Minibinder design against an SsgA family regulator

The target is an SsgA family sporulation/cell division regulator from Streptacidiphilus neutrinimicus, or possibly one domain of it.

Target sequence: MVLEDRVTVTVHSETSGRFSLLCTLRYSPADPYAVQLLFPRLVAHTKPNAWSFSRELLTAGLEGPAGLGDVRVRPAADDQVAMTLYGKNGTATLTVNADRLRSFLLLTQGAVPPGTESRLIDWDLLSEQLSSHTS

Starting binder sequence: MSIEEILEEKIDEYERLADFLDKNKEALSTIYGEKNLKKIYKEYQKEADSLFDKIYKYIGDEKTQIRLLNKLFETVQEFIRVIKEMLEMN

All structures and binding outcomes here are predictions from modeled complexes, not measurements.

The first design combines L17Y and Y32L in the binder's first helix, and the pair is predicted to be highly detrimental to binding. In the starting design, which is the initial baseline, Leu17 rests against the target's Leu42. Binder Tyr32 contacts the target's Phe39, Pro40, Leu42 and Asn49 and hydrogen-bonds to the Pro40 backbone. The variant cannot be placed reliably on the target, and the two effects cannot be separated here.

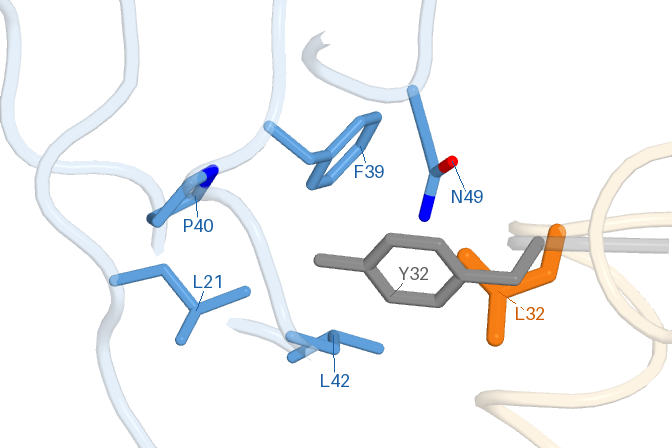
Y32L near target Phe39, Pro40, Leu42 and Asn49, with the old side chain gray, the new one orange and target residues blue. In every panel, a dashed line is a polar contact in that particular model; a bond that most other predictions lack is treated as absent in the text.

With N36D in its second helix, the binder is expected to fall far short of the baseline. Asn36 hydrogen-bonds to the target's Asn49, whereas aspartate keeps the contact without the bond. The likely cost is a charged group, unable to donate a hydrogen bond, left at the interface with no new partner.

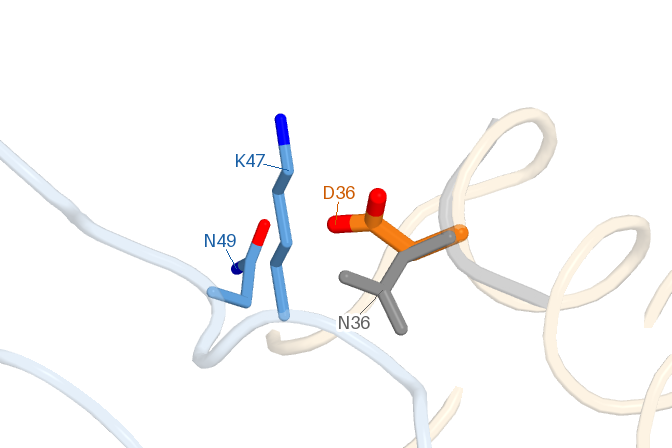
N36D beside target Lys47 and Asn49.

The I31H variant, altered in the first helix, binds much more weakly in the prediction. Ile31 sits among the target's Val11, Phe39 and Ala92, while its backbone hydrogen-bonds to target Asn49 and Trp51. Histidine yields no dependable binding geometry, plausibly because a polar ring suits this hydrophobic patch poorly.

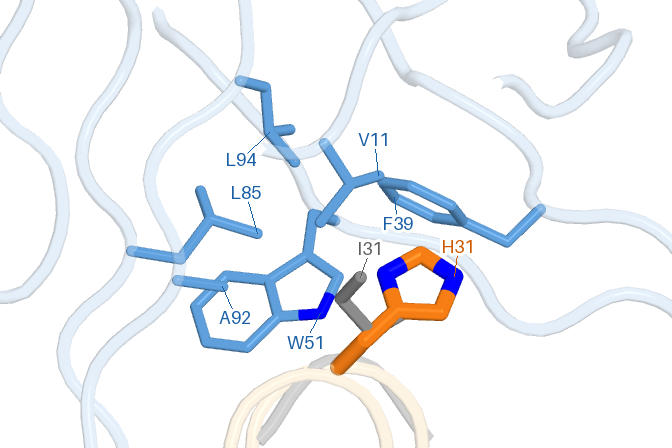
I31H, overlaid on the earlier design's pose, among target Val11, Phe39, Trp51 and Ala92.

In the Y32F variant, the modeled interaction is greatly weakened. Phenylalanine still touches the target's Phe39, Leu42 and Asn49, but loses both the contact and the backbone hydrogen bond with Pro40. Elsewhere, binder Ile40 leaves target Leu42 and Val43, and binder Asn90 loses its backbone bond to target Asn89. Since only a hydroxyl is removed, that group probably helps seat the whole binder.

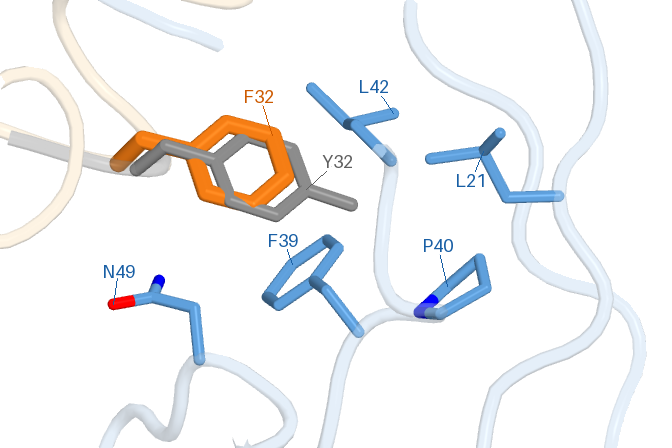
Y32F beside target Phe39, Pro40, Leu42 and Asn49.

For predicted binding, A27Y in the first helix is detrimental. Ala27 only grazes the target's Val11, Thr91 and Ala92. Tyrosine contacts target Ser13 and hydrogen-bonds to it and to the Glu14 backbone. These added contacts do not explain the decline, though the ring may be too bulky here.

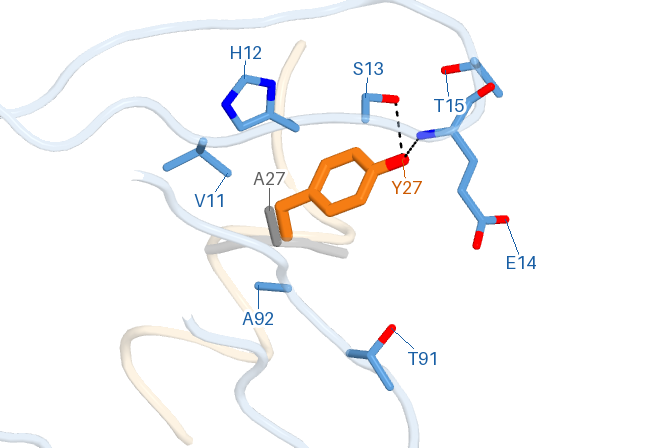
A27Y near target Val11, Ser13 and Glu14.

With T30E in place, the binder is predicted to underperform the baseline. Thr30, in the first helix, lies against the target's Leu85, Gly90, Thr91 and Ala92, whereas glutamate touches only Gly87. Binder Ile31 also loses target Ala92, and the Asn90 backbone bond to the target disappears. A long, charged side chain seems a poor match for this largely nonpolar surface.

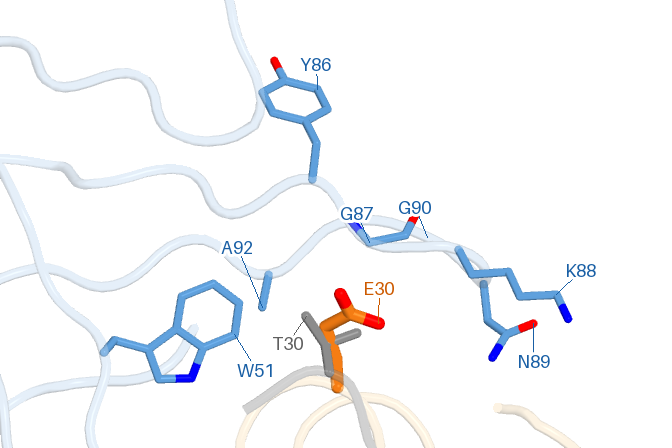
T30E near target Gly87, Gly90 and Ala92.

The design pairing Y32M with E47Q is computed to bind much more weakly. Methionine retains the target's Leu42 and Asn49 but gives up Phe39 and Pro40. In the second helix, Glu47 has little contact with the target, while glutamine hydrogen-bonds to the target's Ala44 backbone. Binder Glu26 gains a bond to target Thr15, and binder Glu43 shifts from target His45 to Val43. Losing tyrosine probably outweighs these gains, although neither replacement is isolated.

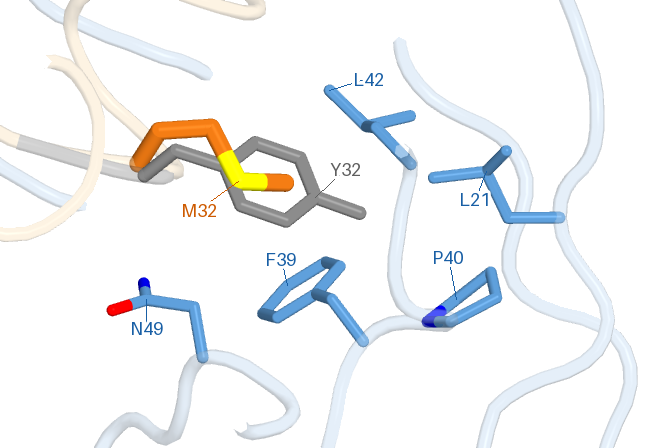
Y32M beside target Phe39, Pro40, Leu42 and Asn49.

In the Y32H variant, the predicted interaction is severely weakened. Of the tyrosine's target partners, only Leu42 remains. Histidine is aromatic and can form hydrogen bonds, but it is apparently too short to reach the Pro40 backbone.

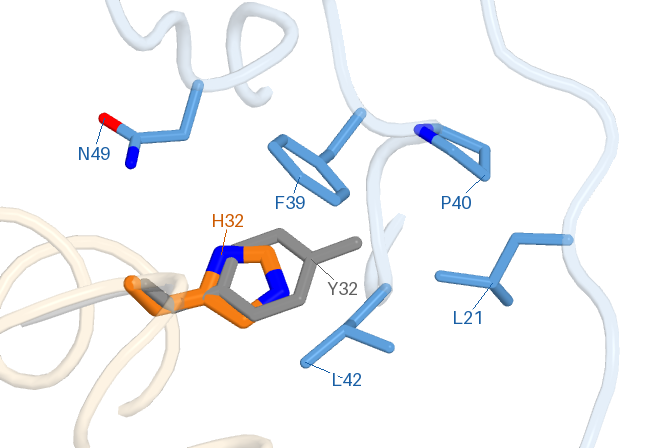
Y32H beside target Phe39, Pro40, Leu42 and Asn49.

A27D is predicted to be beneficial for binding. Where alanine makes only glancing contact, aspartate fits against the target's Val11, Ser13 and Phe19 and hydrogen-bonds to Ser13, although binder Thr30 loses target Leu85. Tyrosine also bonds to Ser13, so the advantage probably lies in making that bond with a compact side chain. This design becomes the baseline.

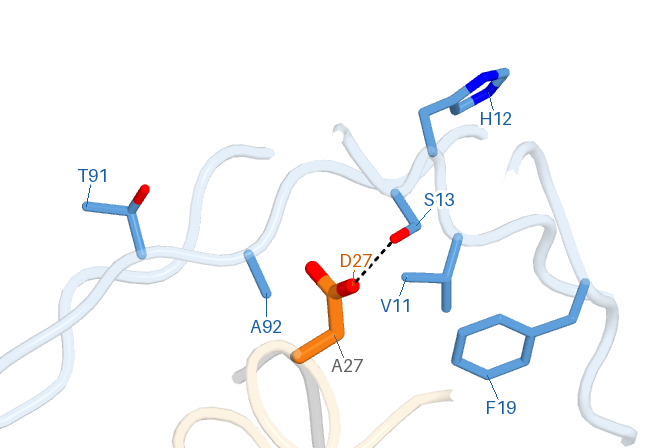
A27D among target Val11, Ser13 and Phe19.

With N36Y added, the binder is expected to outbind the baseline. The hydrogen bond to the target's Asn49 gives way to bonds with its Thr46 and the Leu42 backbone, and the ring lies against both residues. Binder Tyr32 gains a backbone bond to target Asn49 and binder Ile40 reaches target Thr46, while binder Glu43 loses target His45. Unlike aspartate, tyrosine seems long enough to find new partners in this target loop. N36Y joins A27D in the baseline.

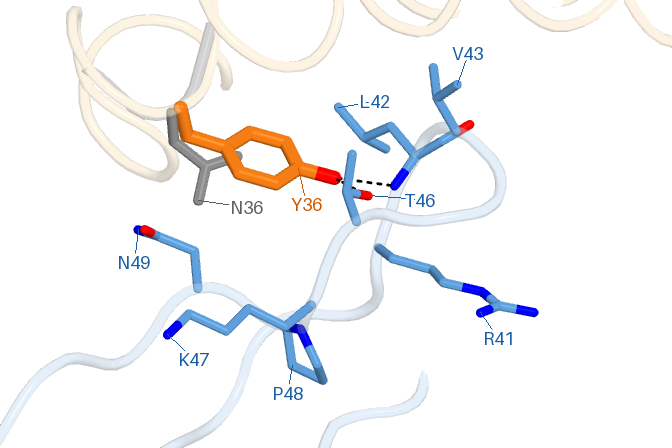
N36Y near target Leu42, Thr46 and Asn49.

The variant carrying T30R and Y32Q binds far more weakly in the model. Thr30 had covered the target's Gly90, Thr91 and Ala92, and Tyr32 had held its Phe39, Pro40, Leu42 and Asn49. No trustworthy arrangement of the new complex emerges. Both positions have already responded poorly to polar replacements, so either could be responsible.

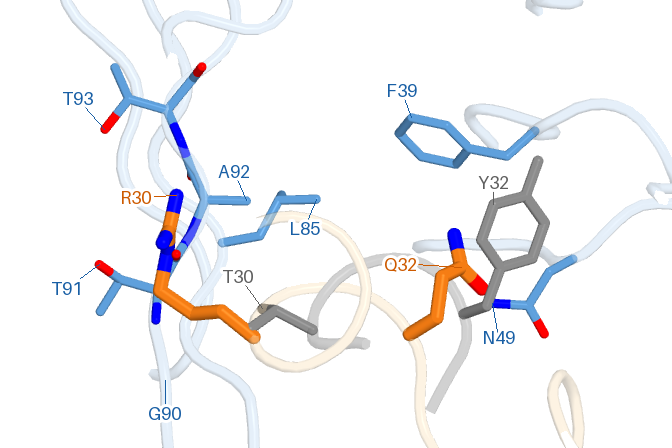
Y32Q and T30R, overlaid on the earlier design's pose, near target Phe39, Asn49, Gly90, Thr91 and Ala92.

In the E43Y variant, the computed interaction is weakened. This second-helix position trades glutamate's contact with the target's Thr46 for a tyrosine contact with its His45. That exchange alone offers no clear reason for the decline.

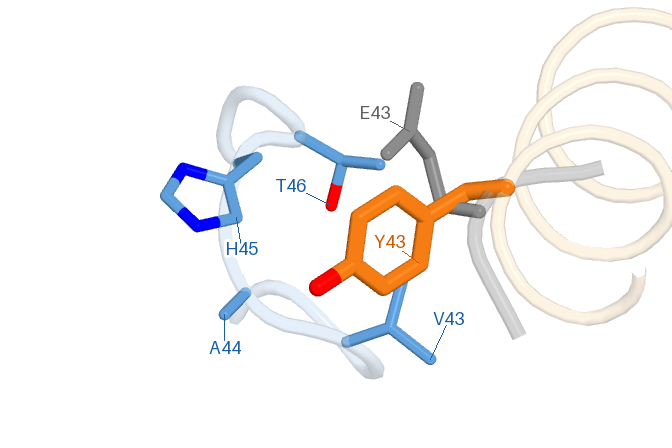
E43Y beside target His45 and Thr46.

For binding, N24W is predicted to be strongly detrimental. Asn24, in the first helix, hydrogen-bonds to the target's Ser16 and leans on its Phe19. With tryptophan, the binder's placement becomes uncertain. The large ring probably crowds the site and disrupts the bond to Ser16.

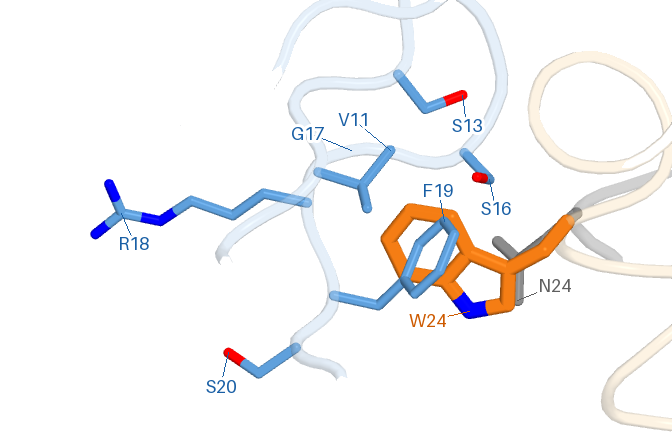
N24W, overlaid on the earlier design's pose, near target Ser16 and Phe19.

With F20L in the first helix, the binder is expected to trail the baseline. Phe20 touches the target's Phe19 and Leu21, but leucine reaches only Phe19. Binder Lys23 also loses target Ser16, and binder Tyr32 and Asn90 lose their backbone bonds to the target. The larger aromatic side chain may help hold the helix in position.

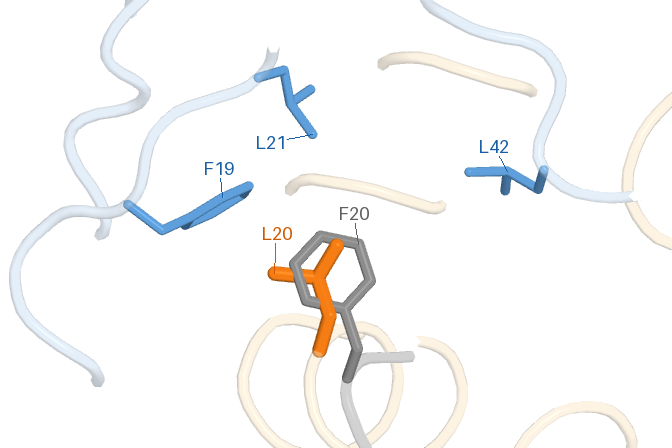
F20L near target Phe19, Leu21 and Leu42.

The Y32L variant, this time with no accompanying replacement, is predicted to bind much more weakly. Leucine keeps contact with the target's Leu42 and Asn49 but loses Phe39, Pro40 and the tyrosine's hydrogen bonds. Binder Ile31 picks up target Leu94, but binder Asp27 loses target Phe19, and binder Tyr36 no longer lies against target Leu42 and Thr46. Hydrophobicity alone appears insufficient at position 32, and Y32L could account for the first design's result without L17Y.

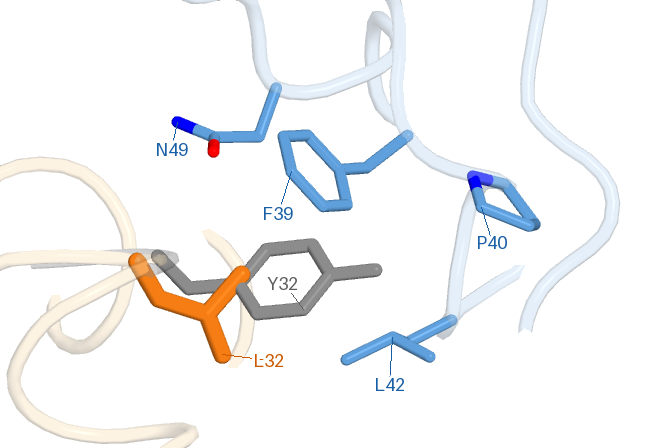
Y32L beside target Phe39, Pro40, Leu42 and Asn49.

In the variant with T30I and I40V, the modeled interaction is strengthened. Ile30 keeps threonine's contacts with the target's Gly90, Thr91 and Ala92 and adds Leu85 and Gly87. In the second helix, Val40 retains target Leu42 and Val43 but drops Thr46. Binder Leu21, Ile31 and Glu43 gain target Leu42, Leu94 and His45, respectively. Meanwhile, binder Phe20 loses target Leu21, binder Asp27 loses target Phe19, and the Asn90 backbone bond goes. Fuller nonpolar coverage at position 30 is a plausible cause, but neither replacement is tested alone. Both enter the baseline.

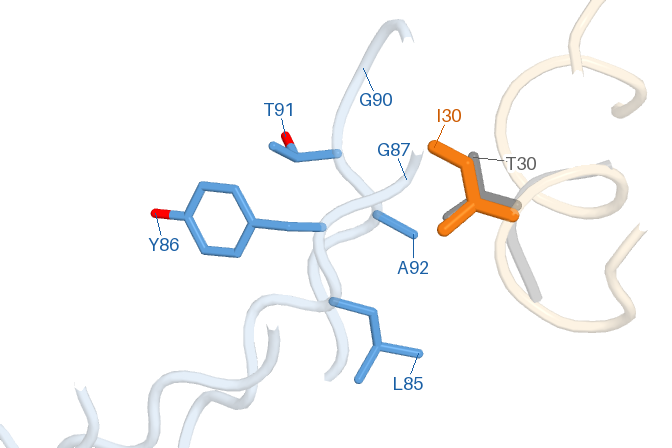
T30I against target Leu85, Gly87, Gly90, Thr91 and Ala92.

Together, L21H and Y36L are predicted to be highly detrimental to binding. Binder Leu21, in the first helix, and Tyr36 both contact the target's Leu42, and the tyrosine also hydrogen-bonds to its backbone and to target Thr46. The variant has no reliable modeled position. Histidine makes a hydrophobic contact polar and leucine lacks the bonding hydroxyl, so either may contribute.

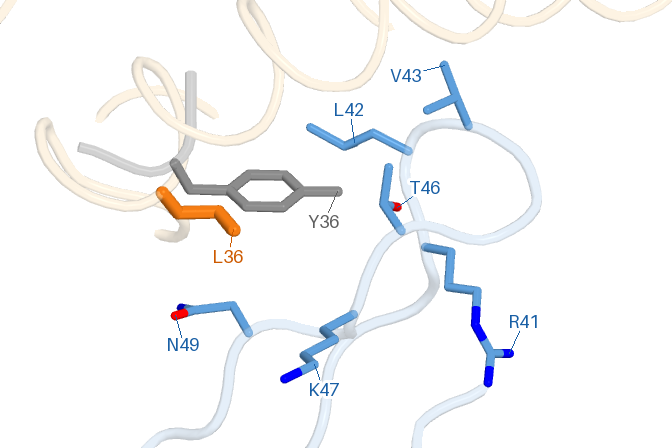
Y36L near target Leu42, Thr46 and Asn49.

The best design overall carries A27D, T30I, N36Y and I40V. It is predicted to bind far better than the starting design, and its interface is modeled with confidence.

Final binder sequence: MSIEEILEEKIDEYERLADFLDKNKEDLSIIYGEKYLKKVYKEYQKEADSLFDKIYKYIGDEKTQIRLLNKLFETVQEFIRVIKEMLEMN

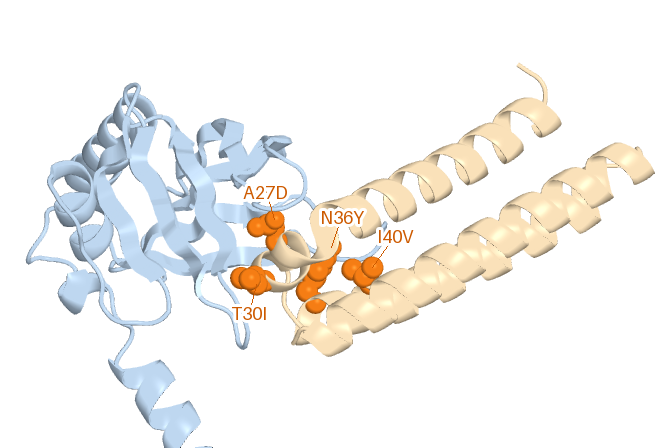
The final complex, with the target pale blue, the binder pale orange and side chains that differ from the start as orange spheres.

The predictions favor an interface built around binder Ile31 and Tyr32. Position 31 suits a nonpolar side chain against the target's Val11, Phe39 and Leu94. Position 32 appears to need tyrosine, with its ring against target Phe39 and Leu42 and its hydroxyl available to the Pro40 backbone. Tyrosine is also favored at binder position 36, where it bonds to target Thr46 and the Leu42 backbone.

Along the binder's first helix, the models prefer compact polar residues facing the target's serines, with Asn24 at Ser16 and Asp27 at Ser13, and aromatic Phe20 against target Phe19. Binder Ile30 covers the target surface around Leu85 and Ala92, and binder Val40 meets target Leu42 and Val43, though these two are supported only as a pair.

The predictions argue against replacing Tyr32, even with phenylalanine, and against bulky rings at binder positions 24 and 27. They also disfavor leucine at 20, glutamate at 30, histidine at 31, aspartate at 36 and tyrosine at 43.